# Redesigning a nanobody against a Bacillus oxidoreductase

The target was an SDR family NAD(P)-dependent oxidoreductase from Bacillus.

Target sequence: MMNFQHKTVIITGAANGIGEAIACGYAKEGARVVLADIDEEKGKRLEEQLRKESYEVYFIKTDVKQEKDIQRLMSFAAEHCKTIDIFIWQ

Starting nanobody, numbered sequentially along the chain: EVQLVESGGGLVQPGGSLTLSCAASGSISSFNYMAWYRQAPGKKRELVAGIFSNGIAFYMDSVKGRFTISRDNAKNSVYLQMNSLRAEDTAVYYCTADESKHIIIREPGYWGQGTLVTVSS

Structure prediction before any mutation:
Amino acid sequence: MMNFQHKTVIITGAANGIGEAIACGYAKEGARVVLADIDEEKGKRLEEQLRKESYEVYFIKTDVKQEKDIQRLMSFAAEHCKTIDIFIWQ
Amino acid sequence: EVQLVESGGGLVQPGGSLTLSCAASGSISSFNYMAWYRQAPGKKRELVAGIFSNGIAFYMDSVKGRFTISRDNAKNSVYLQMNSLRAEDTAVYYCTADESKHIIIREPGYWGQGTLVTVSS
């Protein structure tokens, strides 16, 4: 059952254990997932893995302590994902 | 039970300024996230700006550079300084709050009753 089809979920800390698990869960439920993490290598690897499963996933390098990074993240989601529905703040 | 009470709305000319205030009271004494939404006549409710407990803020593109969100954690309050107001900023403004780190943007946990801002010449 696709509980989050047409929903956009933004996840900070997405390139690590708990954040990665949350991202995978929402992707499997049909969400568009925006992965936000400072670790670009791990983040891009997760993006690639999920896209191989045909999920709609984007990675944005984000330092959550930097307001400009959060602003860029929100602007990306609003512009490219059409909606912002869920924000997982870690 | 949580109550959010907005104030500071009113009638203002284009180019003018207003400060909106929102105080939270009730059984929850702290929130991870507070935000302002607005609903213009005939339009869907939209997010305007948000702020996390660590002070990091963000703005939708339509208000960036003109609006400033801030919060006072000791007073459980959030503020919206609105400068360079335009006719399209006319709306009922709603204060929202969430205690969870899993923030549902379309369905914030708590809502105020709203304060009307009218920008008209």

All structures and binding outcomes described here were computed, not measured.

## Round 1: Phe52 to Trp, Ala57 to Val, Phe58 to Lys

Three swaps were made in the binder's CDR2 loop. Phe52 lay against target Phe87 and Trp89, the backbone of Ala57 hydrogen-bonded to target Glu67, and Phe58 rested on Ile70 and Met74 of a target helix.

Computed binding went down sharply, and the starting design remained the incumbent. The variant could not be placed reliably on the target. A charged lysine facing nonpolar helix residues was a plausible cause, but the added bulk at 52 or 57 could also have contributed.

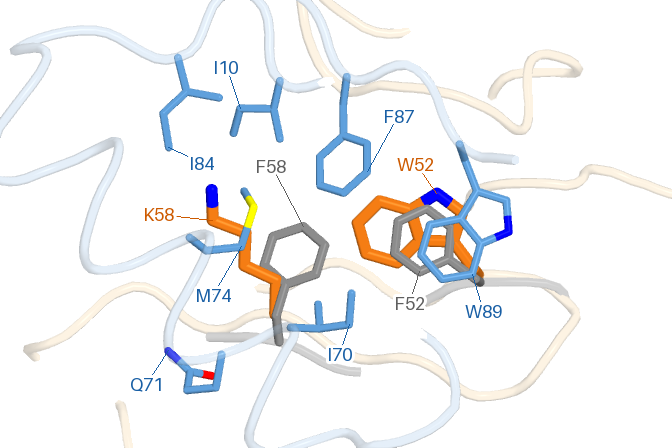
Phe58 to Lys and Phe52 to Trp on the earlier pose, with old side chains gray, new ones orange, and target residues including Ile70, Met74, Phe87 and Trp89 blue. Here and below, any dashes link polar atoms that lie close in one sampled model; only those that persist from model to model count as bonds in the text.

## Round 2: Tyr33 to Met

Binder Tyr33, in CDR1, had no lasting contact with the target. Replacing it with methionine was predicted to improve binding, and the variant became the incumbent.

Met33 made no lasting contact either, but binder Asn32 and Asn54 now met target Trp89, and Asn54 hydrogen-bonded to the backbone of target Val64. Binder Ala57 lost its bond to target Glu67, while Ile105 and Arg106 lost their packing against target Phe87 and Asp85, respectively. The benefit was probably indirect, with a slimmer side chain letting nearby loops settle differently.

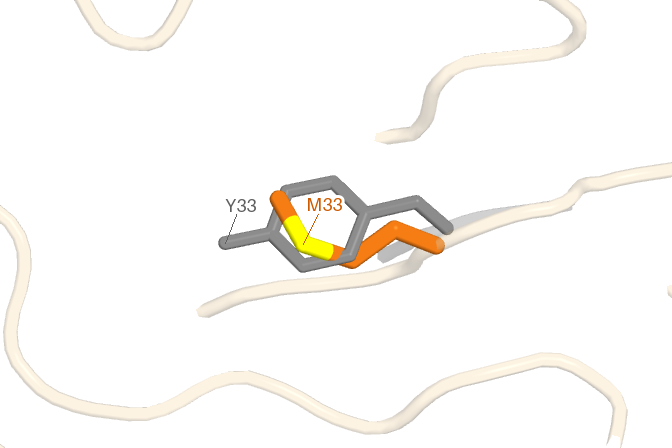
Tyr33 to Met, with no target residue near enough to draw.

## Round 3: Ile105 to Lys

In the binder's CDR3, Ile105 nestled against target Ile84 and Asp85 and shared a backbone hydrogen bond with the latter. The lysine variant was far inferior by the score and was discarded.

No dependable binding arrangement emerged. Although a nearby aspartate might seem to invite a positive charge, the nonpolar packing of isoleucine apparently mattered more.

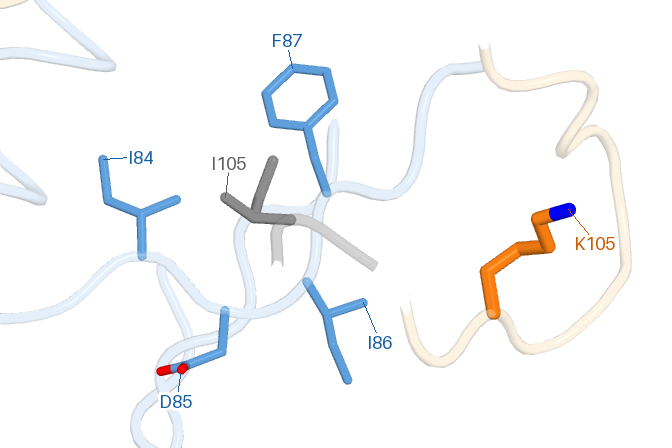
Ile105 to Lys on the earlier pose, beside target Ile84, Asp85, Ile86 and Phe87.

## Round 4: Phe52 to Leu

Binder Phe52, which touched the rings of target Phe87 and Trp89, was swapped for leucine. The modelled interface improved, and Leu52 joined Met33 in the incumbent.

Leucine kept both aromatic partners and also reached target Ile70, while binder Ser53 gained a hydrogen bond to target Trp89. A smaller, branched side chain seemed to fit this nonpolar space better than a flat ring.

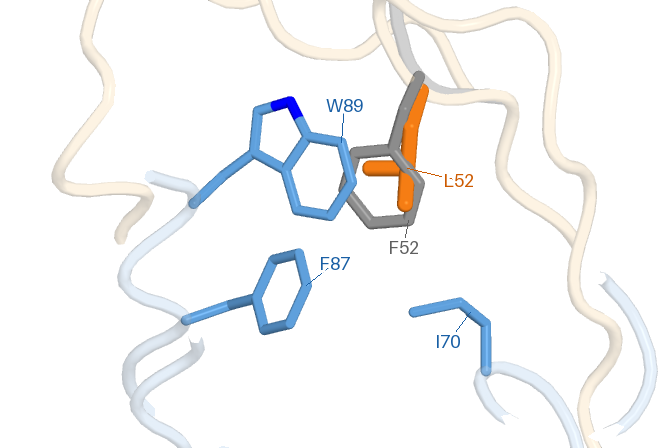
Phe52 to Leu among target Ile70, Phe87 and Trp89.

## Round 5: Arg106 to Val

In the incumbent's CDR3, Arg106 only grazed target Asp85. With valine in its place, computed binding went down, so the swap was not kept.

Valine's contact with that aspartate was just as faint. Losing a loose electrostatic attraction may have mattered, but the contacts offered no clear explanation.

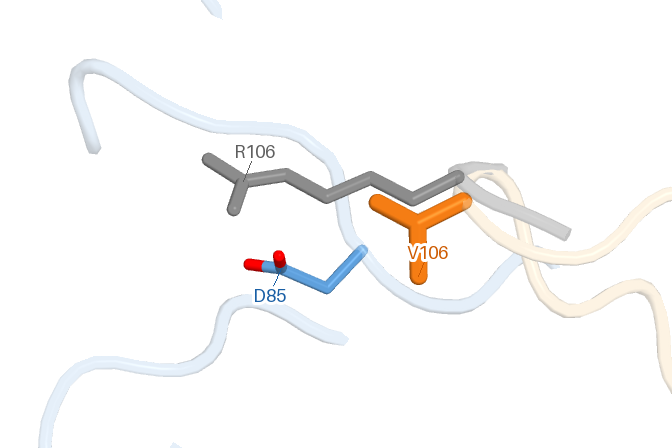
Arg106 to Val near target Asp85.

## Round 6: Ile105 to Thr

Threonine replaced binder Ile105, which lay along target Ile84 and Asp85. The swap was predicted to impair binding severely, and the incumbent stood.

The variant's position on the target was uncertain. Threonine shares isoleucine's branching next to the backbone but is smaller and polar, which suggested that branching alone was not enough here.

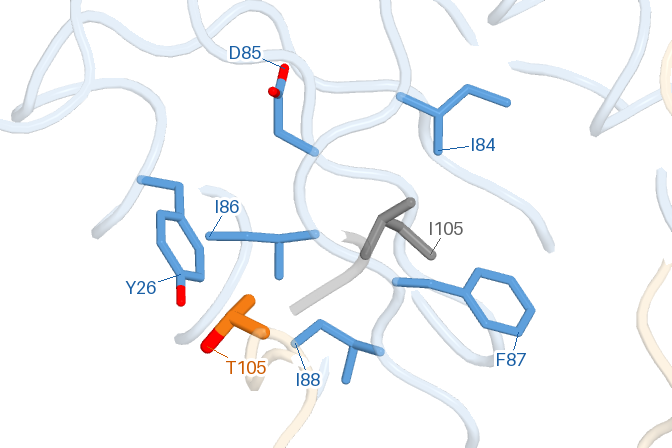
Ile105 to Thr on the earlier pose, with target Tyr26 and Ile84 through Ile88.

## Round 7: His102 to Asp

Binder His102, in CDR3, hydrogen-bonded to target Tyr26 and leaned against both that residue and target Ile88. With aspartate, the modelled interface deteriorated greatly, and histidine was retained.

Asp102 lost those contacts and merely brushed target Ile22. A short, charged side chain was probably unable to replace a ring in these largely nonpolar surroundings.

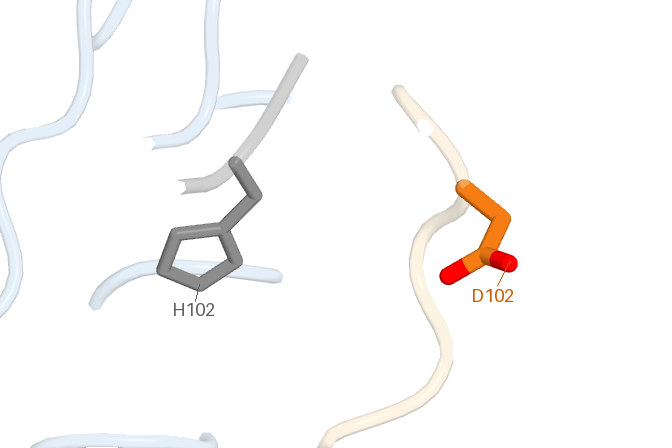
His102 to Asp, with the old binder overlaid on the new pose and no target residue near enough to draw.

## Round 8: His102 to Tyr, Arg106 to Val, Gly109 to Leu

Of these binder CDR3 residues, His102 engaged target Tyr26 and Ile88, Arg106 skimmed target Asp85, and Gly109 had no regular partner. The combination was inferior by the score and was set aside.

Tyr102 touched target Ile22 and Ile88 but not Tyr26, Val106 packed against target Asp85, and Leu109 found no partner. Binder Ile105 regained target Phe87, while binder Ile56 lost target Lys65. The missing hydrogen bond at 102 may have been costly, though the swaps' effects could not be separated.

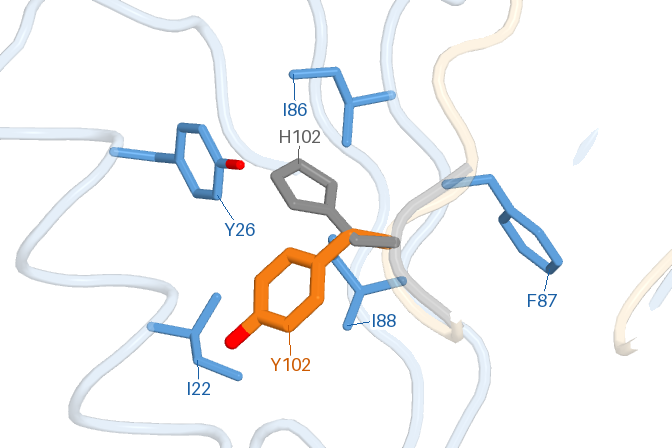
His102 to Tyr, with target residues including Ile22, Tyr26 and Ile88.

## Round 9: Pro108 to Asp

Binder Pro108 sat in CDR3 without any persistent target contact. Computed binding went down steeply with aspartate, leaving the incumbent unchanged.

Asp108 also lacked a partner, but contacts vanished elsewhere: binder Asn32 and Ile103 lost their packing with target Trp89 and Phe87, respectively, and His102 lost its bond to target Tyr26. Proline restricts the backbone, so it may have braced the loop in this particular binding arrangement.

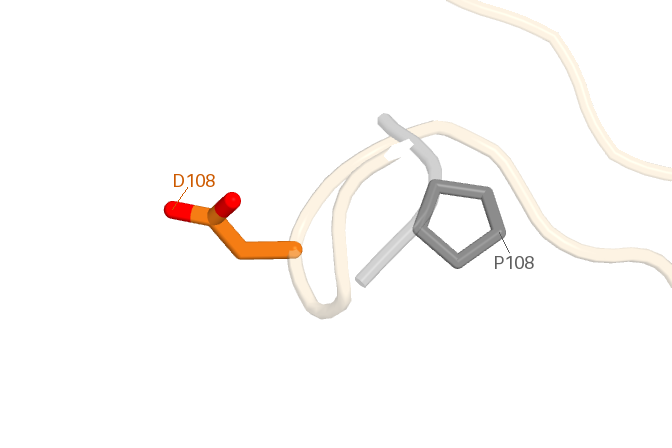
Pro108 to Asp, with the old binder overlaid on the new pose and no target residue within drawing range.

## Round 10: Lys101 to Pro

Binder Lys101, in CDR3, formed a backbone-to-backbone hydrogen bond with target Trp89. Proline left predicted binding essentially unchanged, and the incumbent kept lysine.

The bond survived. Proline has no backbone NH to donate, so this position presumably acted through its carbonyl oxygen, with little help from the side chain.

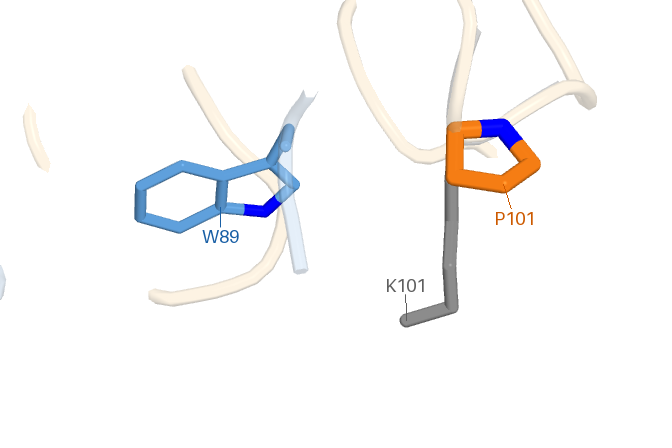
Lys101 to Pro beside target Trp89.

## Round 11: Ile103 to Trp

Binder Ile103, also in CDR3, met target Phe87 through both packing and a backbone hydrogen bond. Tryptophan was predicted to impair binding greatly and was not adopted.

Both interactions persisted, and binder Lys101 gained packing with target Trp89, but His102 lost its bond to target Tyr26. The bulky indole may have displaced its neighbour in the loop.

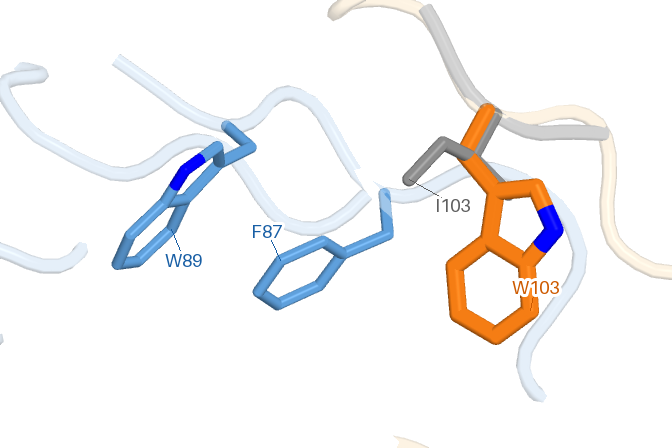
Ile103 to Trp with target Phe87 and Trp89.

## Round 12: Asn54 to Leu

In the binder's CDR2, Asn54 hydrogen-bonded to the backbone of target Val64 and touched target Trp89. The modelled interface deteriorated with leucine, so asparagine stayed.

Leu54 preserved the tryptophan contact but not the bond. Since the two side chains are similar in shape, loss of the polar amide was the likely cause.

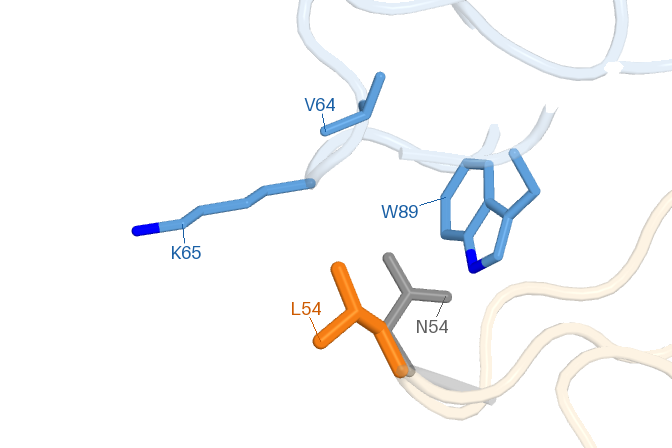
Asn54 to Leu near target Val64, Lys65 and Trp89.

## Round 13: Asn54 to Ile

The same binder asparagine, bridging target Val64 and Trp89, was next swapped for isoleucine. This variant was far inferior to the incumbent by the score and was dropped.

Like leucine, isoleucine kept only the tryptophan contact. In addition, binder Ser53 lost its hydrogen bond to target Trp89, perhaps because branching close to the backbone disturbed the loop.

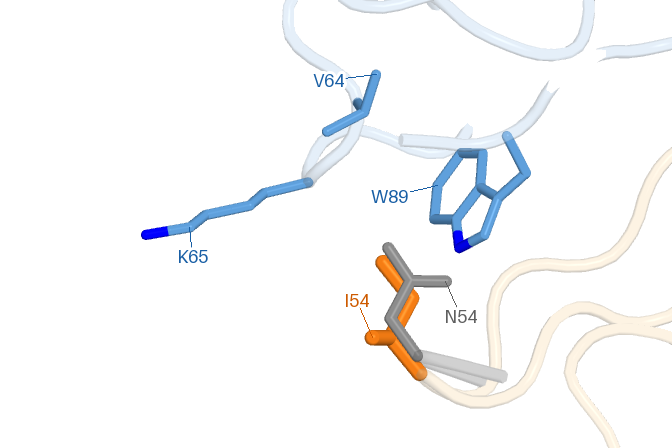
Asn54 to Ile near target Val64, Lys65 and Trp89.

## Round 14: His102 to Tyr, Arg106 to Val, Pro108 to Asp

Before these swaps, binder His102 contacted target Tyr26 and Ile88, Arg106 lightly touched target Asp85, and Pro108 had no stable partner. Computed binding went down, and the incumbent held.

The binder shifted on the target. Tyr102 and Val106 formed backbone bonds with target Trp89 and Asp85, respectively, and Val106 also met target Phe87. Binder Met33 reached target Phe87 and Trp89, and Ile103 reached target Ile88. Meanwhile, binder Asn32 and Ser53 lost their interactions with target Trp89, and Leu52 left target Phe87. The gains apparently fell short of the losses, with no single swap clearly responsible.

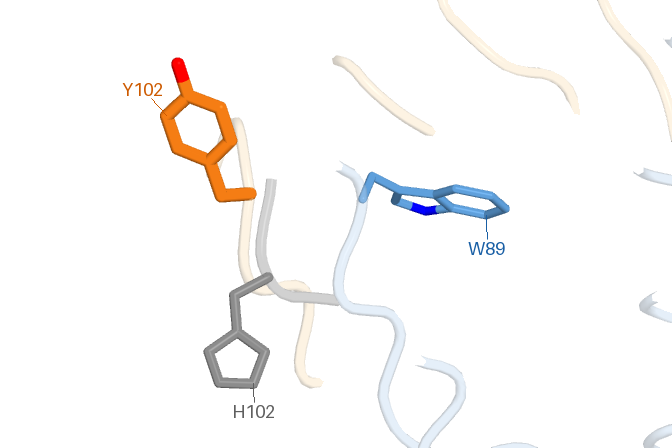
His102 to Tyr beside target Trp89, with the old binder overlaid on the new pose.

## Round 15: Leu52 to Asp

Binder Leu52 occupied the space among target Ile70, Phe87 and Trp89. Aspartate was predicted to impair binding severely, and leucine remained.

The variant had no reliable placement. Burying a carboxylate among these nonpolar residues would probably strip away its water without supplying a compensating charge.

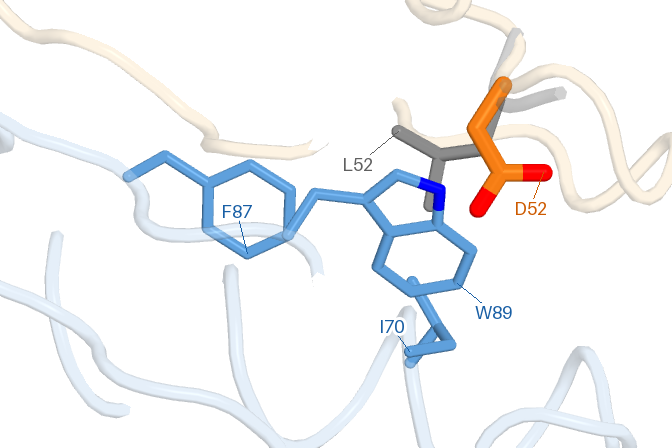
Leu52 to Asp on the earlier pose, among target Ile70, Phe87 and Trp89.

## Round 16: Ile105 to His

Histidine took the place of binder Ile105, the neighbour of target Ile84 and Asp85. Computed binding went down sharply, and the swap was rejected.

No trustworthy pose was found. Together with lysine and threonine, histidine pointed to a preference for a nonpolar, aliphatic side chain here.

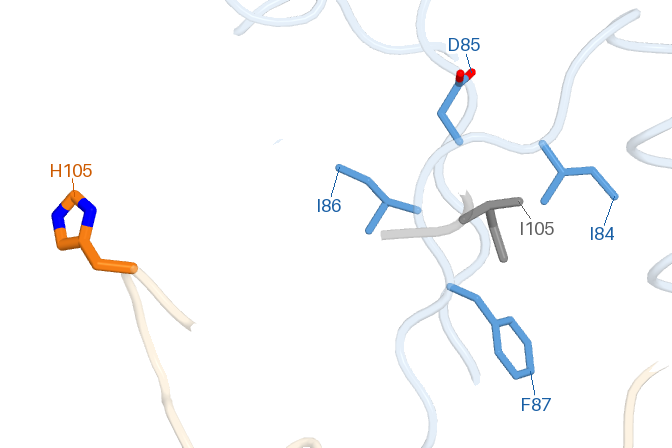
Ile105 to His on the earlier pose, beside target Ile84 through Phe87.

## Round 17: Phe31 to Leu, Leu52 to Phe, His102 to Val

Binder Phe31, in CDR1, had no consistent target contact. Leu52 touched target Ile70, Phe87 and Trp89, and His102 engaged target Tyr26 and Ile88. The triple swap was inferior by the score and was not carried forward.

Leu31 found no partner, Phe52 lacked the contact with target Ile70, and Val102 kept only target Ile88. Binder Ala57 regained its bond to target Glu67, but Asn32 and Ser53 lost their interactions with target Trp89, and Asn54 its bond to target Val64. Undoing round 4 plausibly explained part of the decline, although the other swaps could have shared in it.

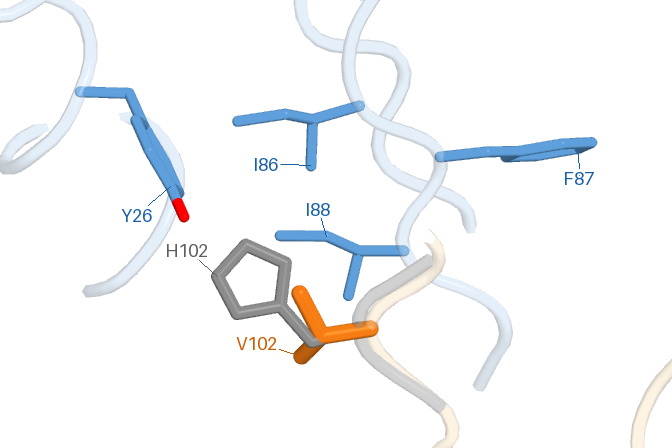
His102 to Val with target Tyr26, Ile86, Phe87 and Ile88.

## Round 18: Arg106 to Val, Pro108 to Asp, Gly109 to Leu

Binder Arg106 made only glancing contact with target Asp85, while Pro108 and Gly109 had no lasting partners. With all three swapped, the modelled interface improved, and the variant became the incumbent.

The binder shifted, and Val106 formed a backbone bond with target Asp85 while packing against target Asp85 and Phe87. Binder Met33 gained target Phe87 and Trp89, and Phe58 also reached that tryptophan. As in round 14, binder Asn32 and Ser53 lost their interactions with target Trp89, and Leu52 left target Phe87.

Val106 and Asp108 had each lowered computed binding alone, and Leu109 was never tried alone. The gain therefore seemed to come from the combination, perhaps because it let CDR3 align differently along the target strand.

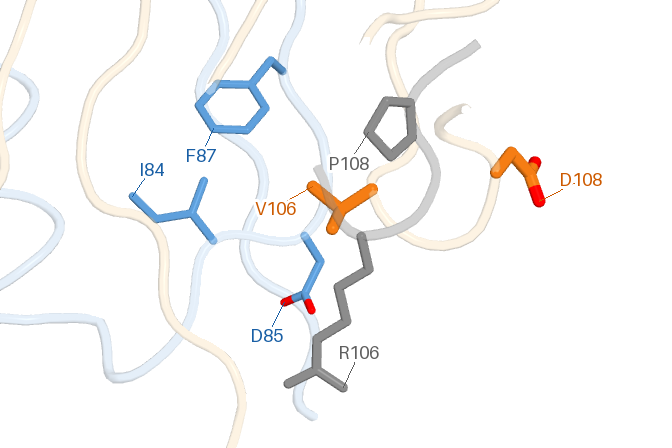
Arg106 to Val and Pro108 to Asp, with target Ile84, Asp85 and Phe87.

## The final design

The round 18 variant was the best overall, far superior to the start by the score and with a confidently predicted interface. It carried Tyr33 to Met, Phe52 to Leu, Arg106 to Val, Pro108 to Asp and Gly109 to Leu.

Final sequence: EVQLVESGGGLVQPGGSLTLSCAASGSISSFNMMAWYRQAPGKKRELVAGILSNGIAFYMDSVKGRFTISRDNAKNSVYLQMNSLRAEDTAVYYCTADESKHIIIVEDLYWGQGTLVTVSS

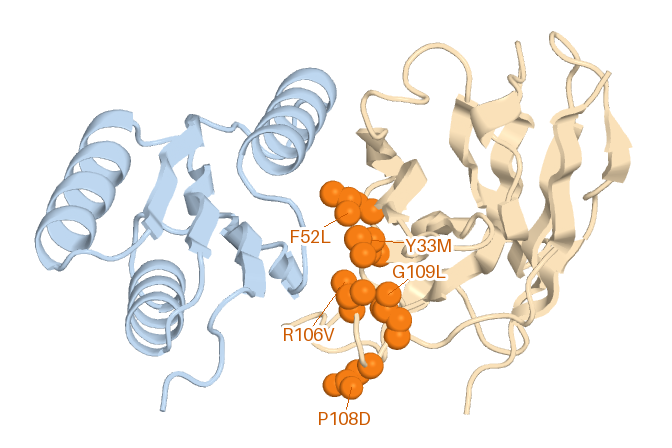
The whole final complex, with the target pale blue, the binder pale orange, and side chains that differ from the start as orange spheres.

## What this target wants from a binder

The predictions favored a CDR3 that paired its backbone with the target strand around Phe87. In the final design, binder Ile104 and Val106 bonded to target Phe87 and Asp85, respectively, and Ile103 lay against target Ile88. Polar contacts flanked this aliphatic stretch: binder His102 hydrogen-bonded to target Gln90, and Glu107 formed a salt bridge with target Lys7.

They also favored nonpolar side chains of moderate size, binder Met33 and Leu52, at the patch formed by target Phe87 and Trp89. Binder Ile56, Phe58 and Met60 covered the target helix at Ile70 and Met74. Alongside, the backbone of binder Tyr59 bonded to target Gln71, and Asp61 to target Ser75. None of these helix contacts was tested by a single swap.

The predictions disfavored aspartate at binder position 52, polar or charged residues at 105, tryptophan at 103, and aliphatic replacements for Asn54. Every variant lacking His102 also scored lower. These preferences were found before the final shift in pose, and context mattered: Val106 and Asp108 were favored only when introduced together with Leu109.